# Designing a minibinder around a methionine on serine acetyltransferase

A methionine sits in a loop just past the first helix of this serine acetyltransferase from Bacteroidales, offering a flexible, greasy side chain to anything that docks there. We start with a 69-residue helical minibinder placed against it. Every structure here is computed, and every verdict on binding comes from a prediction about the interface, with nothing measured.

The target: MAVKELFTFILSDYQRYKGVMGGVKNIVTYLLFGFDHRFNYCFWLRLASQKNLLFPLAIWMHRRLSKKYGIQIPRRCKIGYGFYIGHGIGIVINGGTVIGNNVNISQFLTIGSNKGTPAVIGDNVYIGPNVCIVEDVHIGNNATIGAGSVCTRRSYRCRRSGESDFVQGTGKIYKRPLRC

The starting binder: QGPEPSFEGFANAFFEVERAVKKKKTDEDANKAYELLQAIASNEDFLLNEQTYKQADELLEQYEALKAQ

Predicted starting complex, target first:
């Protein structure tokens, strides 16, 4: 790998924000002139997640941007392709959390663990704002977690009273969209 | 039908076809990448943005036009 694999993760995130594939020049241009703190945070998070030529800078930048934006996603979190942050503030995620591919998270998300197994989140999951996910929770593929939900116990779905609304939008989770 | 798609496989195929289109050259590696990209782009279970699918379809059409020459 490791440079090709790392670039692939960054590119997968990039396409969630821009909606198109791009090369290194396109990604660097967006990083410098796009002014999208959510992508910028993800970029340095990916670089801080494994060794590379920019690794020491990435560790420093990830820590700095975490403080600046109020986003705490440890660099050791296992996060699949196409990670998307809807609004980048007030996010706290336990480092043992596993996140699948094509996952959207929103502001004021807490994924915590107290002496249990950190949560496992599947592929193509939308997590709405102000959600709390505790230990021993398994969220299945293609799930939508409504705003304000509290997810407890091992489950493929949240156990919040009342089903949360399904939300779909730009840079987003798909439930098998119809191709035109 | 084809191997299980991954974003890495999609990206590799995408860039190989893109390179071939830009250089206006067809070869066996580009043909293999084209086949893989077409299979992945038509897979309703593969998780990409709709715009990214459109981009891939446009690229596939460009390569098809190049092959027809």
């Amino acid at each position: 790998m490791a440079v090709k694999e790392l670039f692939t993760f960054i590119l997968s995130d990039y396409q969630r924000y821009k909606g198109v594939m791009g090369g290194v020049k396109n990604i660097v241009t967006y990083l410098l002139f796009g002014f999208d703190h959510r992508f910028n945070y993800c970029f340095w998070l990916r670089l801080a997640s494994q060794k590379n030529l920019l690794f020491p800078l990435a560790i420093w930048m990830h820590r700095r941007l975490s403080k600046k934006y109020g986003i705490q996603i440890p660099r050791r979190c296992k996060i699949g392709y196409g990670f998307y942050i809807g609004h980048g503030i007030g996010i706290v995620i336990n480092g043992g959390t596993v996140i699948g591919n094509n996952v959207n998270i929103s502001q004021f998300l807490t994924i915590g663990s107290n002496k249990g197994t950190p949560a496992v989140i599947g592929d193509n999951v939308y997590i709405g704002p102000n959600v709390c996910i505790v230990e021993d929770v398994h969220i299945g593929n293609n799930a939508t977690i409504g705003a304000g939900s509290v997810c407890t116990r091992r489950s493929y779905r949240c156990r919040r009273s009342g089903e949360s609304d399904f939300v779909q939008g730009t840079g987003k989770i798909y439930k098998r969209p119809l191709r035109c | 039908q084809g191997p299980e798609p991954s974003f890495e496989g999609f990206a590799n195929a995408f860039f190989e076809v893109e390179r071939a289109v830009k250089k206006k050259k067809t070869d066996e590696d580009a043909n293999k990448a084209y086949e893989l990209l077409q299979a992945i782009a038509s897979n309703e279970d593969f998780l990409l943005n709709e715009q990214t699918y459109k981009q891939a379809d446009e690229l596939l059409e460009q390569y098809e036009a190049l092959k027809a020459q």

That methionine is the target's M21. The binder's first helix meets it with F7, F10, F14 and F15, while a loop and the third helix lie along the target's Q15, R16 and G19. Each variant is built on the current lead, the best design so far, and compared with it.

## The first helix and its surroundings

What happens with F14T/D45L? The binder's F14 rests on target M21, while D45 has no steady contact. Predicted binding is reduced, and no reliable pose emerges. Threonine probably covers the methionine less well than a ring does, though D45L may contribute.

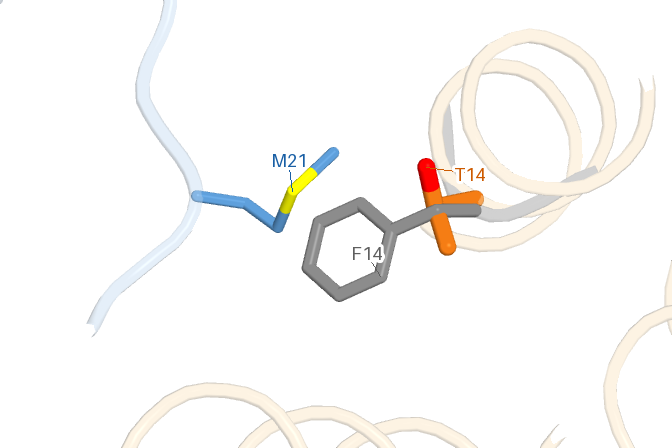
F14T, laid onto the earlier pose beside target M21, with the old side chain in gray, the new one in orange and target residues in blue. Throughout, dashed lines are the polar contacts of just the one model drawn; the text follows the consensus of the predictions, so the two can differ.

How does E8D/A41P fare? Binder E8 lies against target T8, and A41 makes no lasting contact. Predicted binding is unchanged, so the starting design stays. D8 still touches T8, and binder L47 moves from target N124 to N101. Shortening the acid preserves its charge, which may be why little changes.

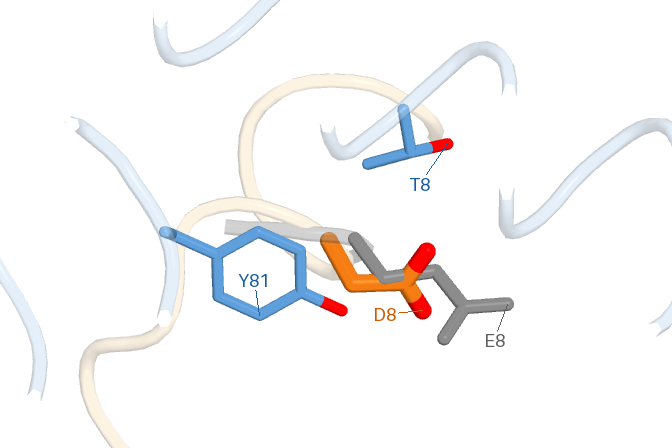
E8D with target T8 and Y81.

What about reversing that charge, in E8R/E44P? E8 touches target T8, while E44, in the binder's loop, has no steady partner. The pair is predicted to improve binding and becomes the current lead. R8 keeps the T8 contact and forms a salt bridge with target E5. Replacing repulsion with attraction is a plausible cause, although P44, still without a partner, could help by stiffening the loop.

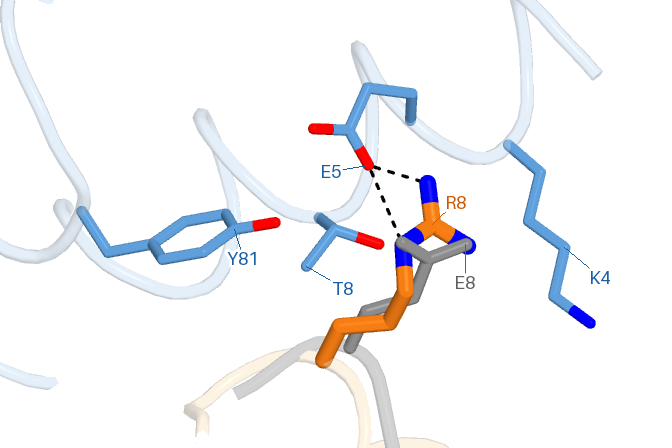
E8R with target K4, E5, T8 and Y81.

Can F10M/F15S stand in for two rings? Both binder phenylalanines press on target M21, and F15 also reaches L11 and G22. The swaps are expected to hurt badly, leaving no dependable pose. Serine is small and polar, and methionine lacks a flat face, so the hydrophobic cover probably breaks up.

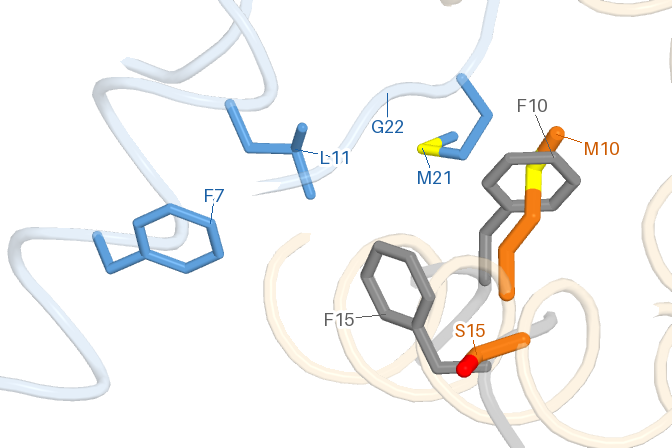
F15S and F10M with the target's F7, L11, M21 and G22.

## The loop and the helices flanking it

What does R8E/N49T do? Binder R8 pairs with target E5, and N49 hydrogen-bonds to the backbone of target Q15 and R16. This variant is predicted to impair binding. The pose shifts: T49 finds hydrogen bonds to Q15 and G19, but E8 sits close to the like-charged E5, a likely source of the penalty.

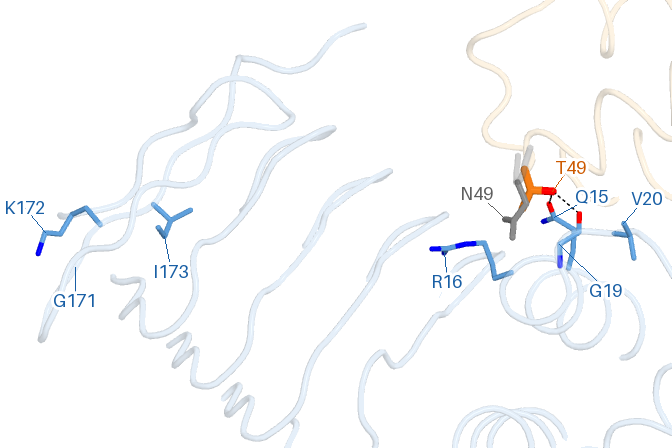
N49T with target Q15, R16, G19 and V20.

How does L47N/E50D compare? Binder L47 leans on target N124, and E50 has no regular contact. The swaps are predicted to be harmless but bring no gain, and the lead stays. N47 hydrogen-bonds to N124, while binder N49 loses its bonds to the target backbone, so the changes may cancel.

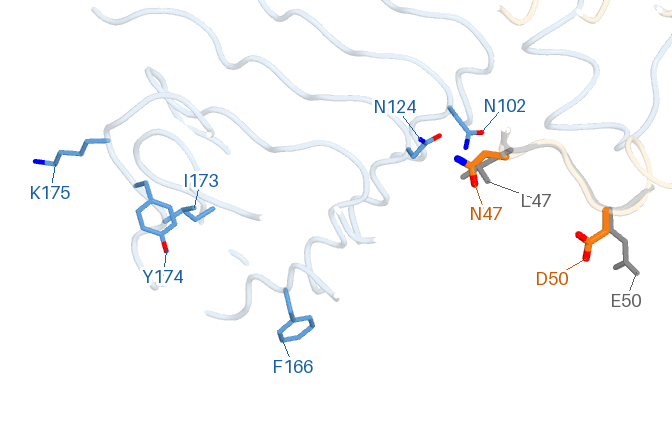
L47N and E50D with target N102, N124 and Y174.

And R8E/F14W? Binder R8 bridges to target E5, and F14 lies on M21. Predicted binding is reduced. The salt bridge is gone, and although W14 still reaches M21, the pose shifts and binder F15 loses it. The bigger ring may crowd its neighbour, but the charge reversal could explain the drop by itself.

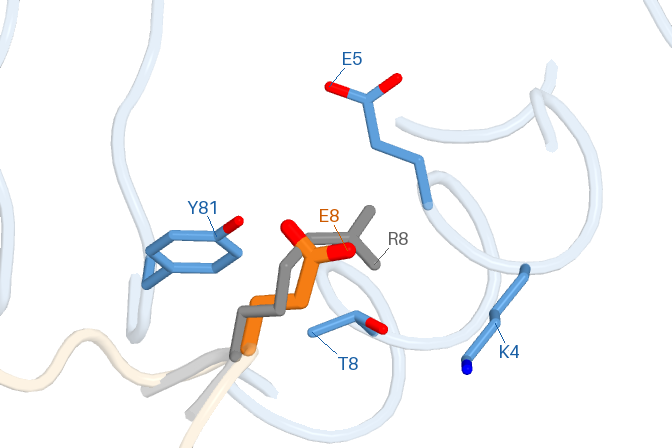
R8E with target K4, E5, T8 and Y81.

What if a ring and a leucine trade places, in F14L/L48F? Binder F14 covers target M21, while L48 only grazes Q15 and Y174. The exchange is predicted to be very harmful, and the model cannot settle on a pose. Leucine may be an inadequate substitute at 14, or phenylalanine too bulky at 48.

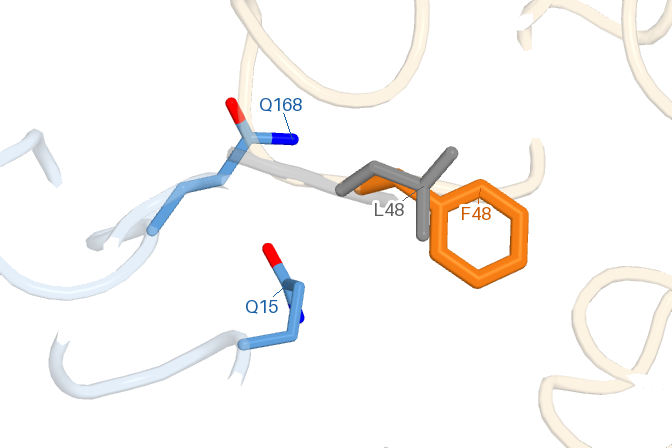
L48F with target Q15 and Q168.

Does A41D/Y53D matter, given that neither binder residue steadily touches the target? Predicted binding is sharply reduced, with no trustworthy pose. The contacts don't explain this. One possibility is that the new charges disturb the packing of the binder's own helices.

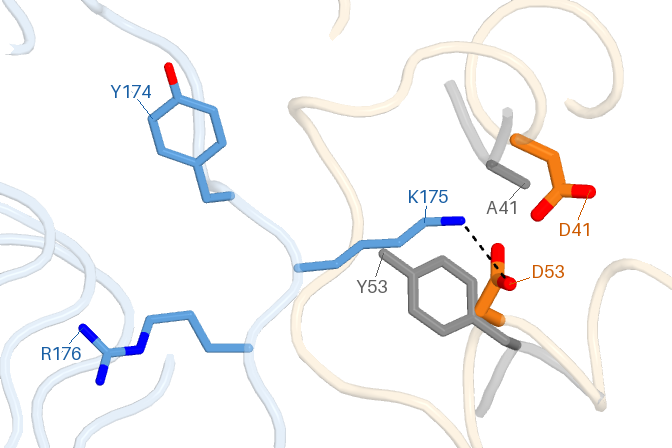
Y53D and A41D with target Y174, K175 and R176.

Where does R8E/N49P take us? Binder R8 pairs with target E5, while N49 bonds to the backbone of Q15 and R16 and touches G19. The combination is expected to hurt. E8 merely brushes T8 and Y81, and P49 keeps only a contact with Q15. Proline cannot donate hydrogen bonds, but R8E is common to three variants that fall behind, making it the stronger suspect.

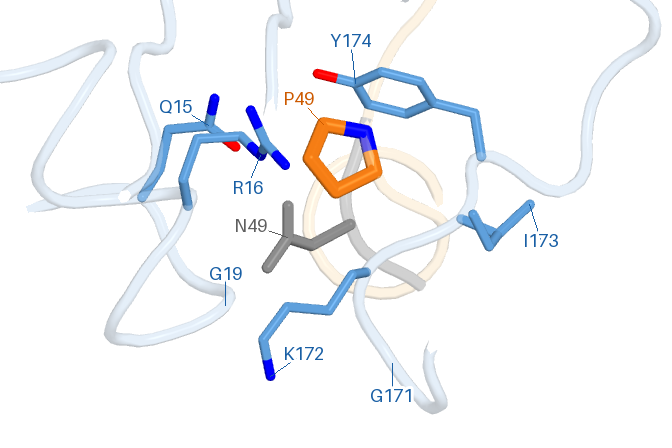
N49P with target Q15, R16 and G19.

## The third helix at target G19

What comes of S42N/Q51G? Binder S42 has no steady contact, and Q51 sits against target G19. Predicted binding is greatly improved, and this variant becomes the current lead. N42 has no steady partner either, and G51 only skims G19 and V20. Elsewhere, the backbone of binder L47 gains a hydrogen bond to target N102, while F15 leaves G22. Removing the glutamine side chain may let the binder seat better, though neither swap is tested alone.

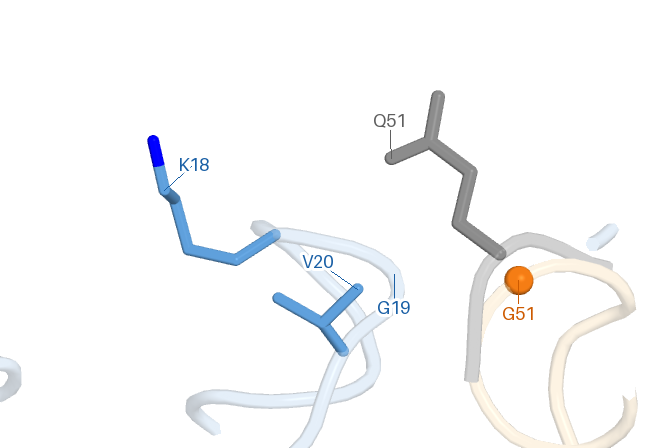
Q51G with target K18, G19 and V20.

## Across the first helix and loop

How does R8M/N12D play out? Binder R8 forms the salt bridge with target E5, and N12 hardly reaches K4. Predicted binding is essentially unchanged, so neither swap is kept. M8 lies against E5 and T8, and D12 forms a salt bridge with K4. One charge pair may be replacing the other, or simply avoiding an acid at 8 may be enough.

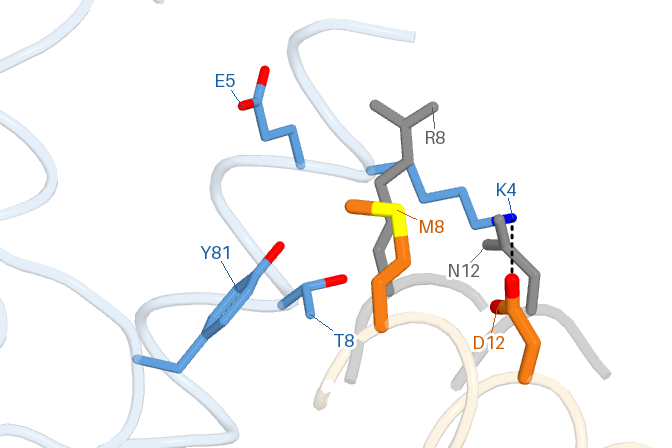
R8M and N12D with target K4, E5, T8 and Y81.

Can bulk move along the helix, with A11I/F14A? Binder A11 lightly touches target L11 and M21, and F14 rests on M21. The variant is predicted to impair binding severely and has no convincing pose. Isoleucine may crowd the interface while alanine leaves a gap. Every replacement of F14 accompanies a drop, though always alongside another swap.

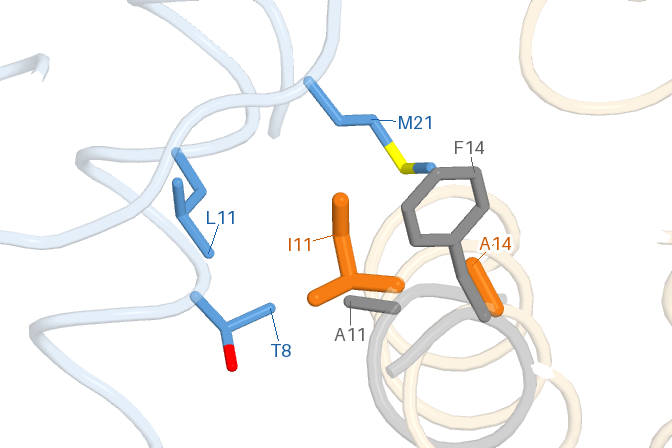
A11I and F14A with target T8, L11 and M21.

What is the effect of L47A/N49T? Binder L47 touches target N124 and bonds through its backbone to N102, while N49 engages Q15, R16 and G19. The pair is predicted to be harmless, and the lead stands. A47 keeps the N102 bond, which needs no particular side chain. T49 hydrogen-bonds to Q15 and the G19 backbone, while binder T52 gives up a bond to G19. This tolerance suggests that R8E was the trouble in R8E/N49T.

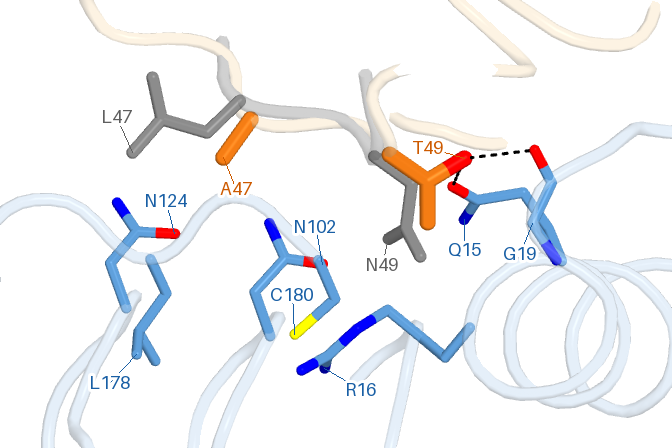
N49T and L47A with target Q15, R16, G19, N102 and N124.

What do the added hydroxyls of F7Y/F10Y do? Binder F7 nestles among target T8, L11, S12, Q15, M21 and Y81, and F10 touches M21. They are expected to hurt a great deal. Y10 stays on M21, but Y7 retains only S12 and Y81, and the bond from binder L47 to N102 disappears. The pocket around position 7 probably has no room for a hydroxyl, though Y10 may share the blame.

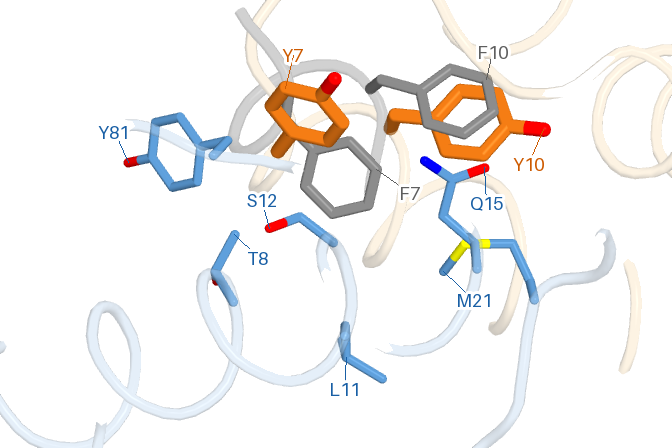
F7Y and F10Y with target T8, L11, S12, Q15, M21 and Y81.

## What this target asks of a binder

The best design carries E8R/S42N/E44P/Q51G. Its interface is confidently modelled, and its predicted binding is much improved over the start.

Its sequence: QGPEPSFRGFANAFFEVERAVKKKKTDEDANKAYELLQAIANNPDFLLNEGTYKQADELLEQYEALKAQ

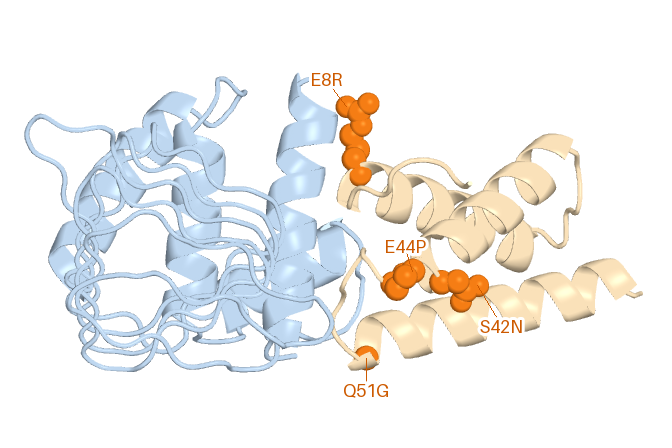
The final complex, with the target in pale blue, the binder in pale orange and the side chains that differ from the start as orange spheres.

The predictions favor keeping phenylalanine at binder positions 7, 10, 14 and 15, gathered around target M21, with F7 also reaching into the pocket by L11 and Y81. Variants that make these residues smaller, larger or more polar all fall behind. Near target E5, they favor arginine at 8, or methionine there with an aspartate at 12 facing K4.

In the binder's loop, the models accept asparagine or threonine at 49 for hydrogen bonding around target Q15, and leucine, asparagine or alanine at 47. They favor glycine at 51 together with N42. Binder T52 and Q55, never swapped, hydrogen-bond to the target's G19 and M21 backbone and complete the packing around the methionine.

The predictions argue against an acid at 8, against disturbing the phenylalanine cluster, and against placing aspartates at both 41 and 53, even though neither position steadily touches the target.